# A helix and a strand against a biotin carrier protein

A phenylalanine sits in a loop of our target, within reach of both a helix and a sheet of the binder. The target is the biotin carboxyl carrier subunit of acetyl-CoA carboxylase from Bacteroidota, and the binder is a 92-residue miniprotein.

Target: MEEKEKYKILVIDDVKYQTRLTKKFEKRKSYIPVDLNKLISFISGTVSKLSVSKGSKINKGEELLILEAMKMKNRILSPKTGKIKSINVEIGQRIAKNDVILEFEK

Starting binder: GREELLEALMGILEAFAADQDEEGRRKVRRIIRLARKAIKKGDVKSFIELEEEINKLSDSIEVEITENSITLTLYGKNQEFIVEMEPLDDSQ

This is the structural model for those sequences.
Amino acid sequence: MEEKEKYKILVIDDVKYQTRLTKKFEKRKSYIPVDLNKLISFISGTVSKLSVSKGSKINKGEELLILEAMKMKNRILSPKTGKIKSINVEIGQRIAKNDVILEFEK
Amino acid sequence: GREELLEALMGILEAFAADQDEEGRRKVRRIIRLARKAIKKGDVKSFIELEEEINKLSDSIEVEITENSITLTLYGKNQEFIVEMEPLDDSQ
């Protein structure tokens, strides 16, 4: 019982997040495939700094890159701990919302 | 300054709202109104209250407002998006 409750707590956090995706939301889901290992930019901007490369080990909250946009230096931080599989952008590149920035290894 | 940071925050939140359902869009609109109110007052207490109100209003949006930056965490359907915003030129 206690072990099942601990599992449910951890899964509840992940499931709680997913259950906010209602059936209506899923029907309106864009053409973007669900790929948890791809970092997709939520903003547009110009890449001014890359802080990682292929093979880099990164912890959640650590700097991946900087985008310049809206008169701001936008430090994009890693959403998870992992290792970088590939980098899809380069310094000086203008990226758009929903562009793939990089991929994590599983 | 803080006004530019809050304007940048509002811009990112508007982009986030486009991917949300009606409830999520309502929450973002309320956050934007609170941010504009804090800009108008311009005092530190208003920014602290803004941070607290945003974090209470939404499970999908977290903020940390400091003197020179705003850290924003967005919980989307695919992944978290974490961004720390600082003004150009003043942070270099």

That phenylalanine is Phe42. The binder's first helix also meets target Ile43, Met70, Met72 and Lys97, while its third strand pairs with the target strand around Arg75. Every structure and outcome here comes from prediction, with nothing measured at the bench. Each round edits the baseline, the best design so far.

## The first helix and the paired strand

We begin with Ala8→Val/Leu74→Met/Glu80→Phe/Ile82→Gly. Binder Ala8 rests on target Met72, Leu74 on Phe42, Glu80 pairs with Lys60, and Ile82 meets Leu77 through packing and backbone hydrogen bonding. The variant is predicted to bind far more weakly. No reliable pose emerges; glycine may loosen the strand, but any of the edits could be responsible.

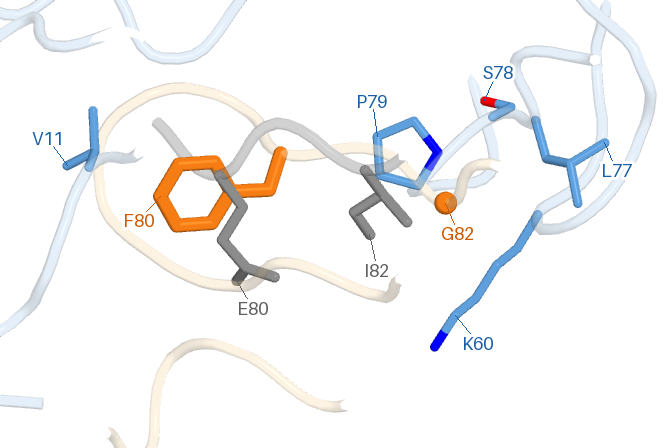
Ile82→Gly and Glu80→Phe near target Lys60 and Leu77, with old side chains gray, new ones orange and target residues blue. Each close-up shows one of several predicted models, with close polar atoms joined by dashes; some don't hold up in repeat predictions, and the text doesn't count them.

Next is Tyr75→Phe/Met85→Arg. Binder Tyr75 has no lasting contact, and Met85 grazes target Lys73 and Asn74. This is predicted to destabilize the complex severely. Placement becomes uncertain, perhaps because arginine brings positive charge close to Lys73.

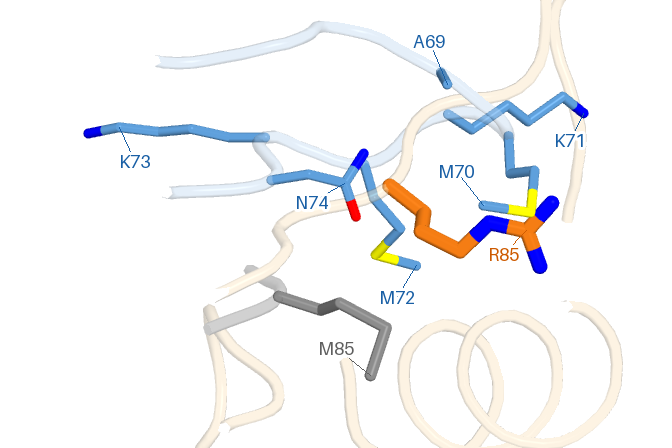
Met85→Arg, laid onto the earlier pose, near target Met72, Lys73 and Asn74.

In Ile12→Ser/Phe16→Ile/Arg25→His/Met85→Thr, binder Ile12 starts against target Ile43 and Met70, and Phe16 against Phe42. Arg25 has no steady partner, and Met85 only its light contact. The set is predicted to be very harmful. The model finds no convincing pose, possibly because the helix gives up too much hydrophobic surface at once.

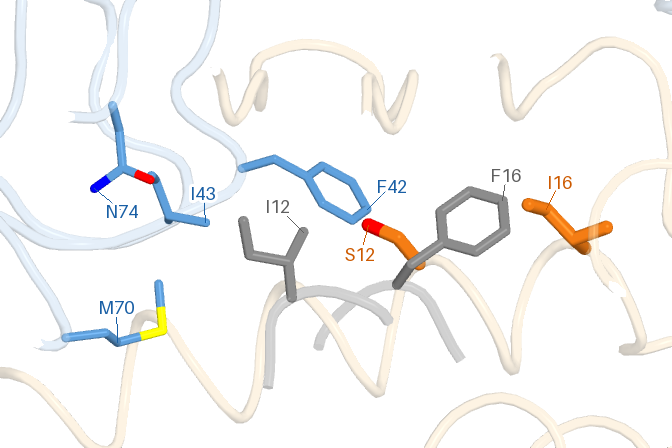
Ile12→Ser and Phe16→Ile, laid onto the earlier pose, beside target Phe42, Ile43 and Met70.

Leu74→Ile/Ile82→Val alters the binder residues lying on target Phe42 and Leu77. Predicted binding is much weaker. Both contacts survive, as does the backbone bonding to Leu77, but the binder shifts. The contacts alone do not explain the loss.

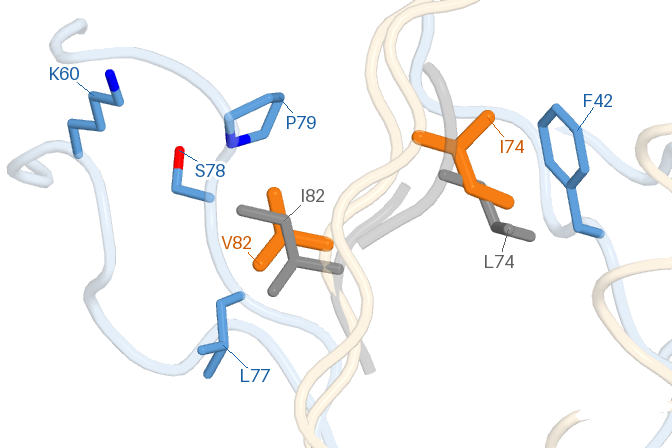
Leu74→Ile and Ile82→Val near target Phe42 and Leu77.

Now take Leu5→Val/Asp59→Pro. Binder Leu5 leans on target Met72, while loop residue Asp59 has no regular partner. The pair is predicted to destabilize the complex greatly. The pose moves, and neither new residue holds the target. Valine may be too short, or proline may distort the loop.

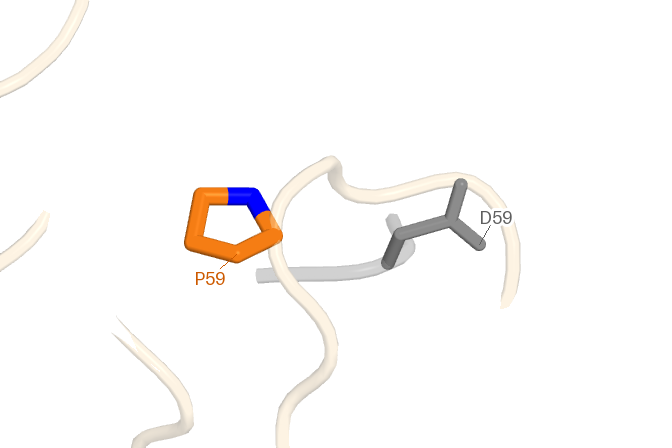
Asp59→Pro, with the old binder laid onto the new pose and no target residue close enough to draw.

## Around Lys97 and the sheet's turn

Consider Glu4→Val/Ala15→Trp/Glu80→Ala/Met85→Tyr. Binder Glu4 brushes target Met72, Ala15 has a backbone hydrogen bond to Lys97, Glu80 pairs with Lys60, and Met85 skims Lys73 and Asn74. Much weaker binding is predicted. There is no dependable pose to inspect, though the large aromatic rings may crowd the interface.

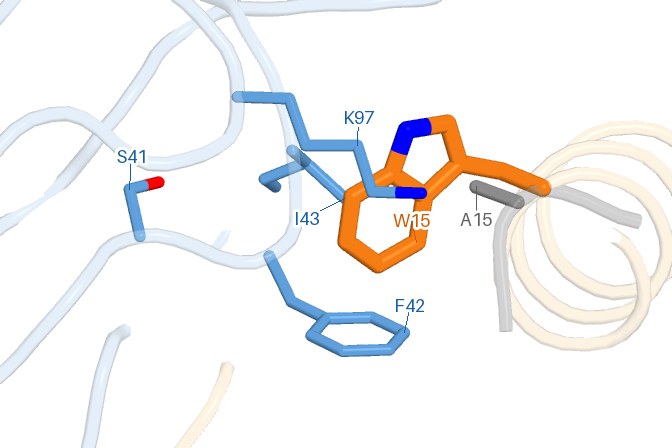
Ala15→Trp, laid onto the earlier pose, near target Ile43 and Lys97.

Ile12→Lys/Lys77→Arg/Asn78→Leu/Gln79→Glu changes the helix contact with target Ile43 and Met70, together with the binder's turn. There Lys77 has no stable contact, while Asn78 and Gln79 lightly touch the target around Leu36 and Ile40, respectively. The combination is predicted to be strongly harmful. Docking becomes unreliable, and a charged lysine against hydrophobic residues is one plausible cause.

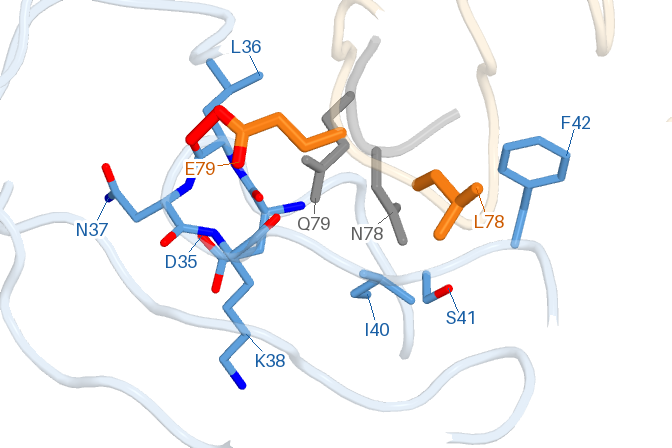
Asn78→Leu and Gln79→Glu beside target Leu36, Lys38 and Ile40.

With Ala15→Glu/Ala18→Glu, both binder alanines start near target Lys97, Ala15 bonding through its backbone and Ala18 hardly touching. This design is predicted to bind more tightly, and both edits enter the baseline. In a shifted pose, Glu15 keeps its bond, lies against Ile43 and hydrogen-bonds to Ser44, while Glu18 forms a salt bridge with Lys97. The longer, acidic side chains probably reach partners that alanine cannot.

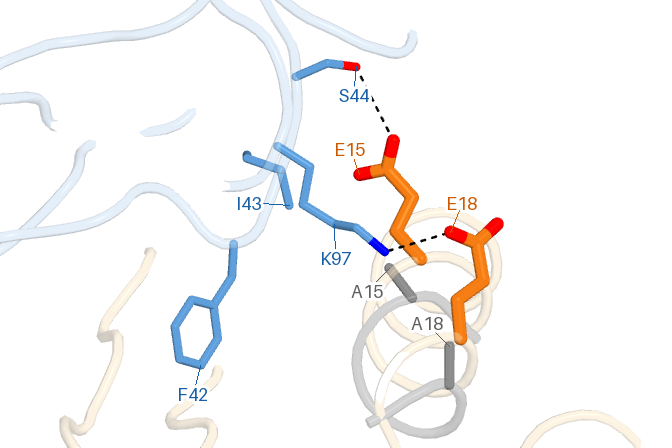
Ala15→Glu and Ala18→Glu beside target Ile43, Ser44 and Lys97.

## The tail and the Phe42 patch

We turn to Phe16→Trp/Ile82→His/Glu86→Arg/Leu88→Phe. Binder Phe16 contacts target Phe42, Ile82 contacts Leu77, Glu86 bonds to Lys73 and Arg75, and Leu88 covers Glu68 and Lys71 through Lys73. The edits are predicted to be harmless, without a gain, so the baseline stays. Trp16 leaves Phe42, and Arg86 loses the Arg75 salt bridge. His82 keeps its backbone pairing and adds Pro79, while Phe88 retains the packing. Gains and losses may cancel.

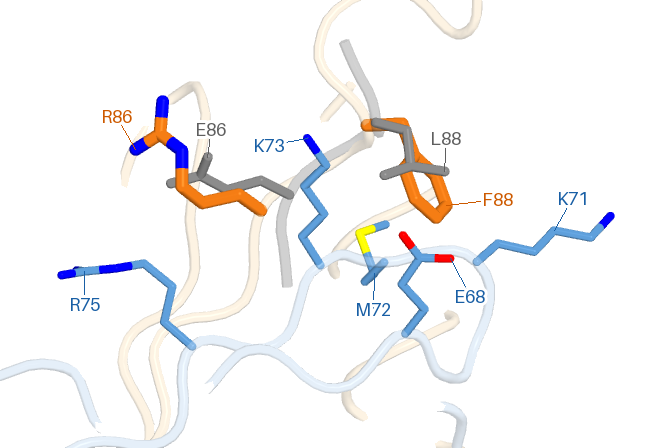
Leu88→Phe and Glu86→Arg near target Lys71, Met72, Lys73 and Arg75.

Phe81→Gly/Leu88→Ala involves that same tail leucine and binder Phe81, which nestles among target Ser41, Phe42, Ile43 and Ile76. The complex is predicted to be far less stable. The binder moves, Gly81 scarcely reaches Phe42, and Ala88 retains only Met72 packing and backbone bonding to Lys71. Lost hydrophobic packing is the likely cost.

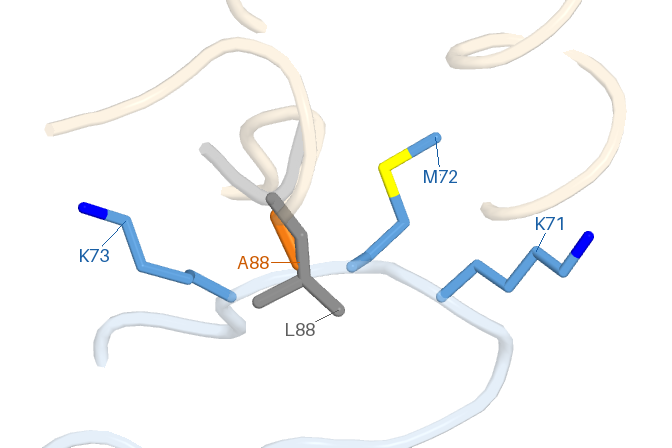
Leu88→Ala near target Lys71, Met72 and Lys73, with the old binder laid onto the new pose.

In Phe16→Tyr/Asn78→Asp, the original binder residues rest on target Phe42 and Leu36, respectively. Predicted binding is essentially unchanged, and neither edit is kept. Tyr16 stays on Phe42, and Asp78 touches Val34 as well as Leu36. Similar shapes apparently do similar jobs.

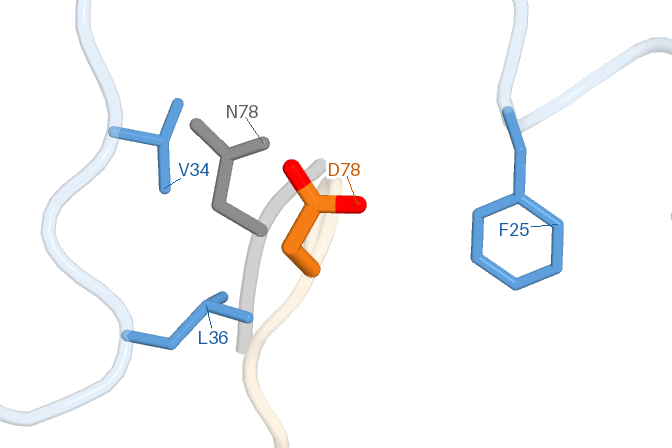
Asn78→Asp near target Val34 and Leu36, with the old binder laid onto the new pose.

Then comes Gly76→Ser/Asp90→Ser. Binder Gly76 is just within reach of target Phe42, and Asp90 has no consistent contact. The pair is predicted to stabilize the complex and joins the baseline. Ser76 now packs against Phe42, while Ser90 remains free. Binder Gln79 trades a hydrogen bond to Ile40 for contact with Val34. Serine may fill a small gap at 76, though its effect is not isolated.

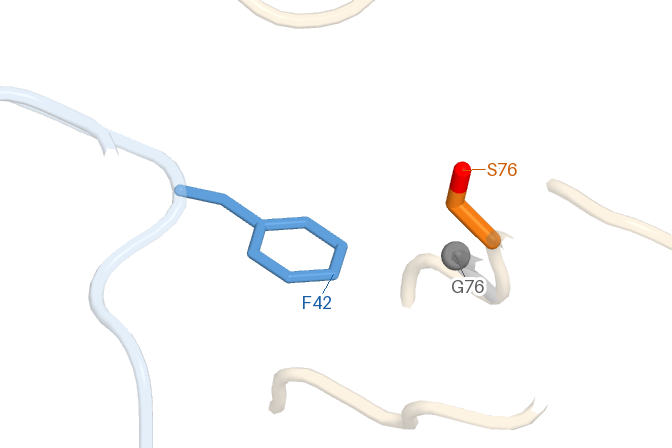
Gly76→Ser beside target Phe42.

Leu74→Tyr/Glu80→Phe replaces the binder leucine on target Phe42 and the glutamate contacting Lys60 and Pro79. The prediction is for far weaker binding. Phe80 finds Leu36 and Pro79, but the pose changes, Tyr74 and Ser76 lose Phe42, and Glu15 loses its hydrogen bond to Ser44. The added bulk may displace the sheet.

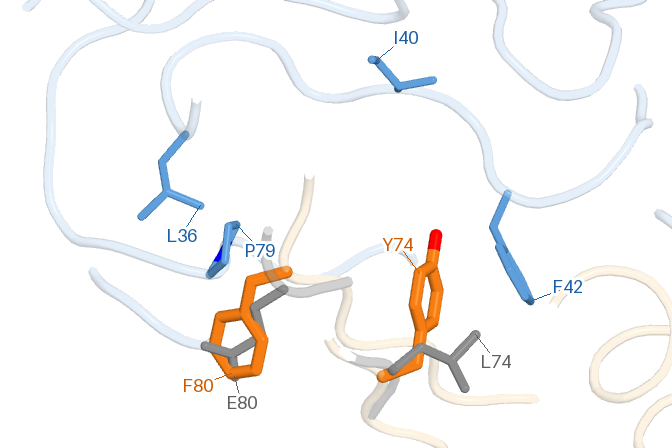
Leu74→Tyr and Glu80→Phe near target Leu36, Phe42 and Pro79, with the old binder laid onto the new pose.

## The helix face and the binder's loops

Ile12→Thr/Phe16→Tyr revisits the binder's contacts with target Ile43, Met70 and Phe42. It is predicted to be about neutral, and the baseline stands. Thr12 only brushes its neighbours, while Tyr16 holds Phe42. Position 12 seems to tolerate some lost packing, at least in this baseline with an aromatic ring at 16.

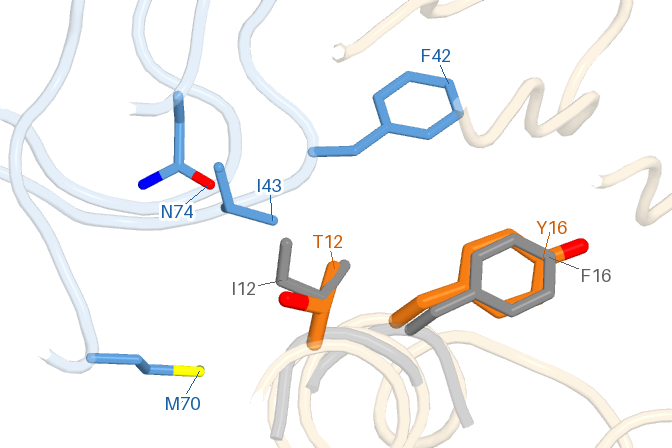
Ile12→Thr and Phe16→Tyr beside target Phe42, Ile43 and Met70.

For Ala8→Ile/Asn78→Met, binder Ala8 sits against target Met72 and Asn78 grazes Leu36. These edits are predicted to be very harmful. No trustworthy pose remains. Position 8 may lack room for a branched side chain, or the turn may prefer a polar residue at 78; both ideas fit earlier rounds.

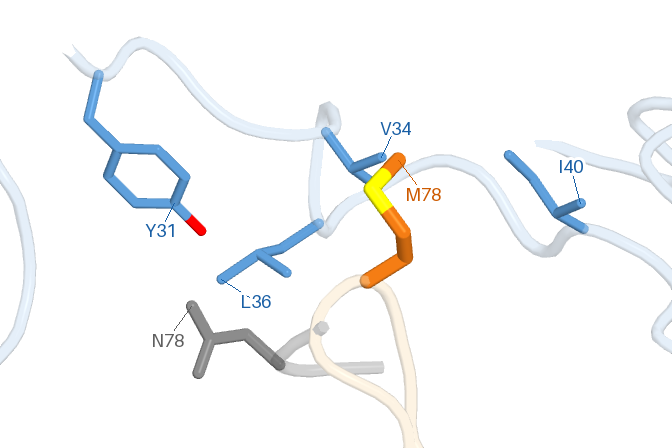
Asn78→Met, laid onto the earlier pose, near target Val34 and Leu36.

Now Lys77→Gly/Glu80→Ala/Glu86→Gly/Ser91→Pro. Binder Lys77 and Ser91 have no steady partners, Glu80 contacts target Lys60 and Pro79, and Glu86 holds Lys73 by backbone bonding and a salt bridge. Tighter binding is predicted, and all the edits are kept. Gly77 and Pro91 stay unengaged, Ala80 and Gly86 touch only lightly, and binder Leu88 loses packing, while Asn78 settles on Leu36 and Met85 on Met72. The contacts do not readily explain the gain, though glycines might let the loops relax.

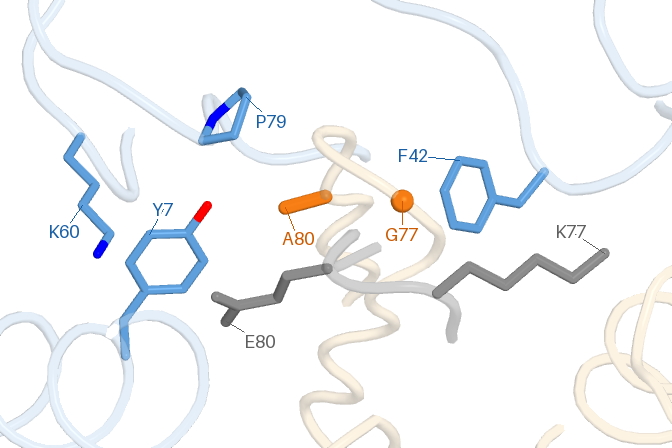
Glu80→Ala and Lys77→Gly near target Phe42, Lys60 and Pro79.

## What this target wants

The best design carries Ala15→Glu/Ala18→Glu/Gly76→Ser/Lys77→Gly/Glu80→Ala/Glu86→Gly/Asp90→Ser/Ser91→Pro. It has a confidently modelled interface and is predicted to bind far more tightly than the starting binder.

Final binder: GREELLEALMGILEEFAEDQDEEGRRKVRRIIRLARKAIKKGDVKSFIELEEEINKLSDSIEVEITENSITLTLYSGNQAFIVEMGPLDSPQ

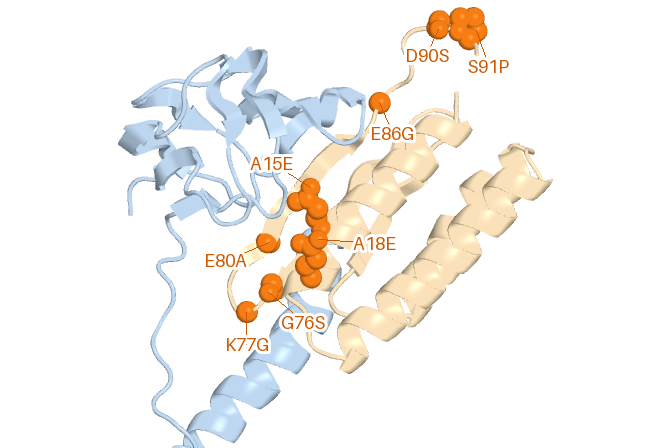
The whole final complex, with the target pale blue, the binder pale orange and side chains that differ from the start as orange spheres.

The predictions favor surrounding target Phe42 with binder Phe81, Leu74, a small serine at 76 and phenylalanine or tyrosine at 16. They favor binder Leu5, Ala8 and Met85 against target Met72, and isoleucine or threonine at 12 beside Ile43 and Met70. Acidic binder residues at 15, 18 and 19 suit target Ser44 and Lys97, while the backbones of binder 82 and 84 pair with target Leu77 and Arg75. The salt bridges from binder 80 and 86 appear dispensable.

Since the edits come in groups, the warnings are tentative. The predictions argue against enlarging binder position 8, putting lysine at 12 or a hydrophobic side chain at 78, replacing Leu74 or Met85, and stripping away the ring of Phe81.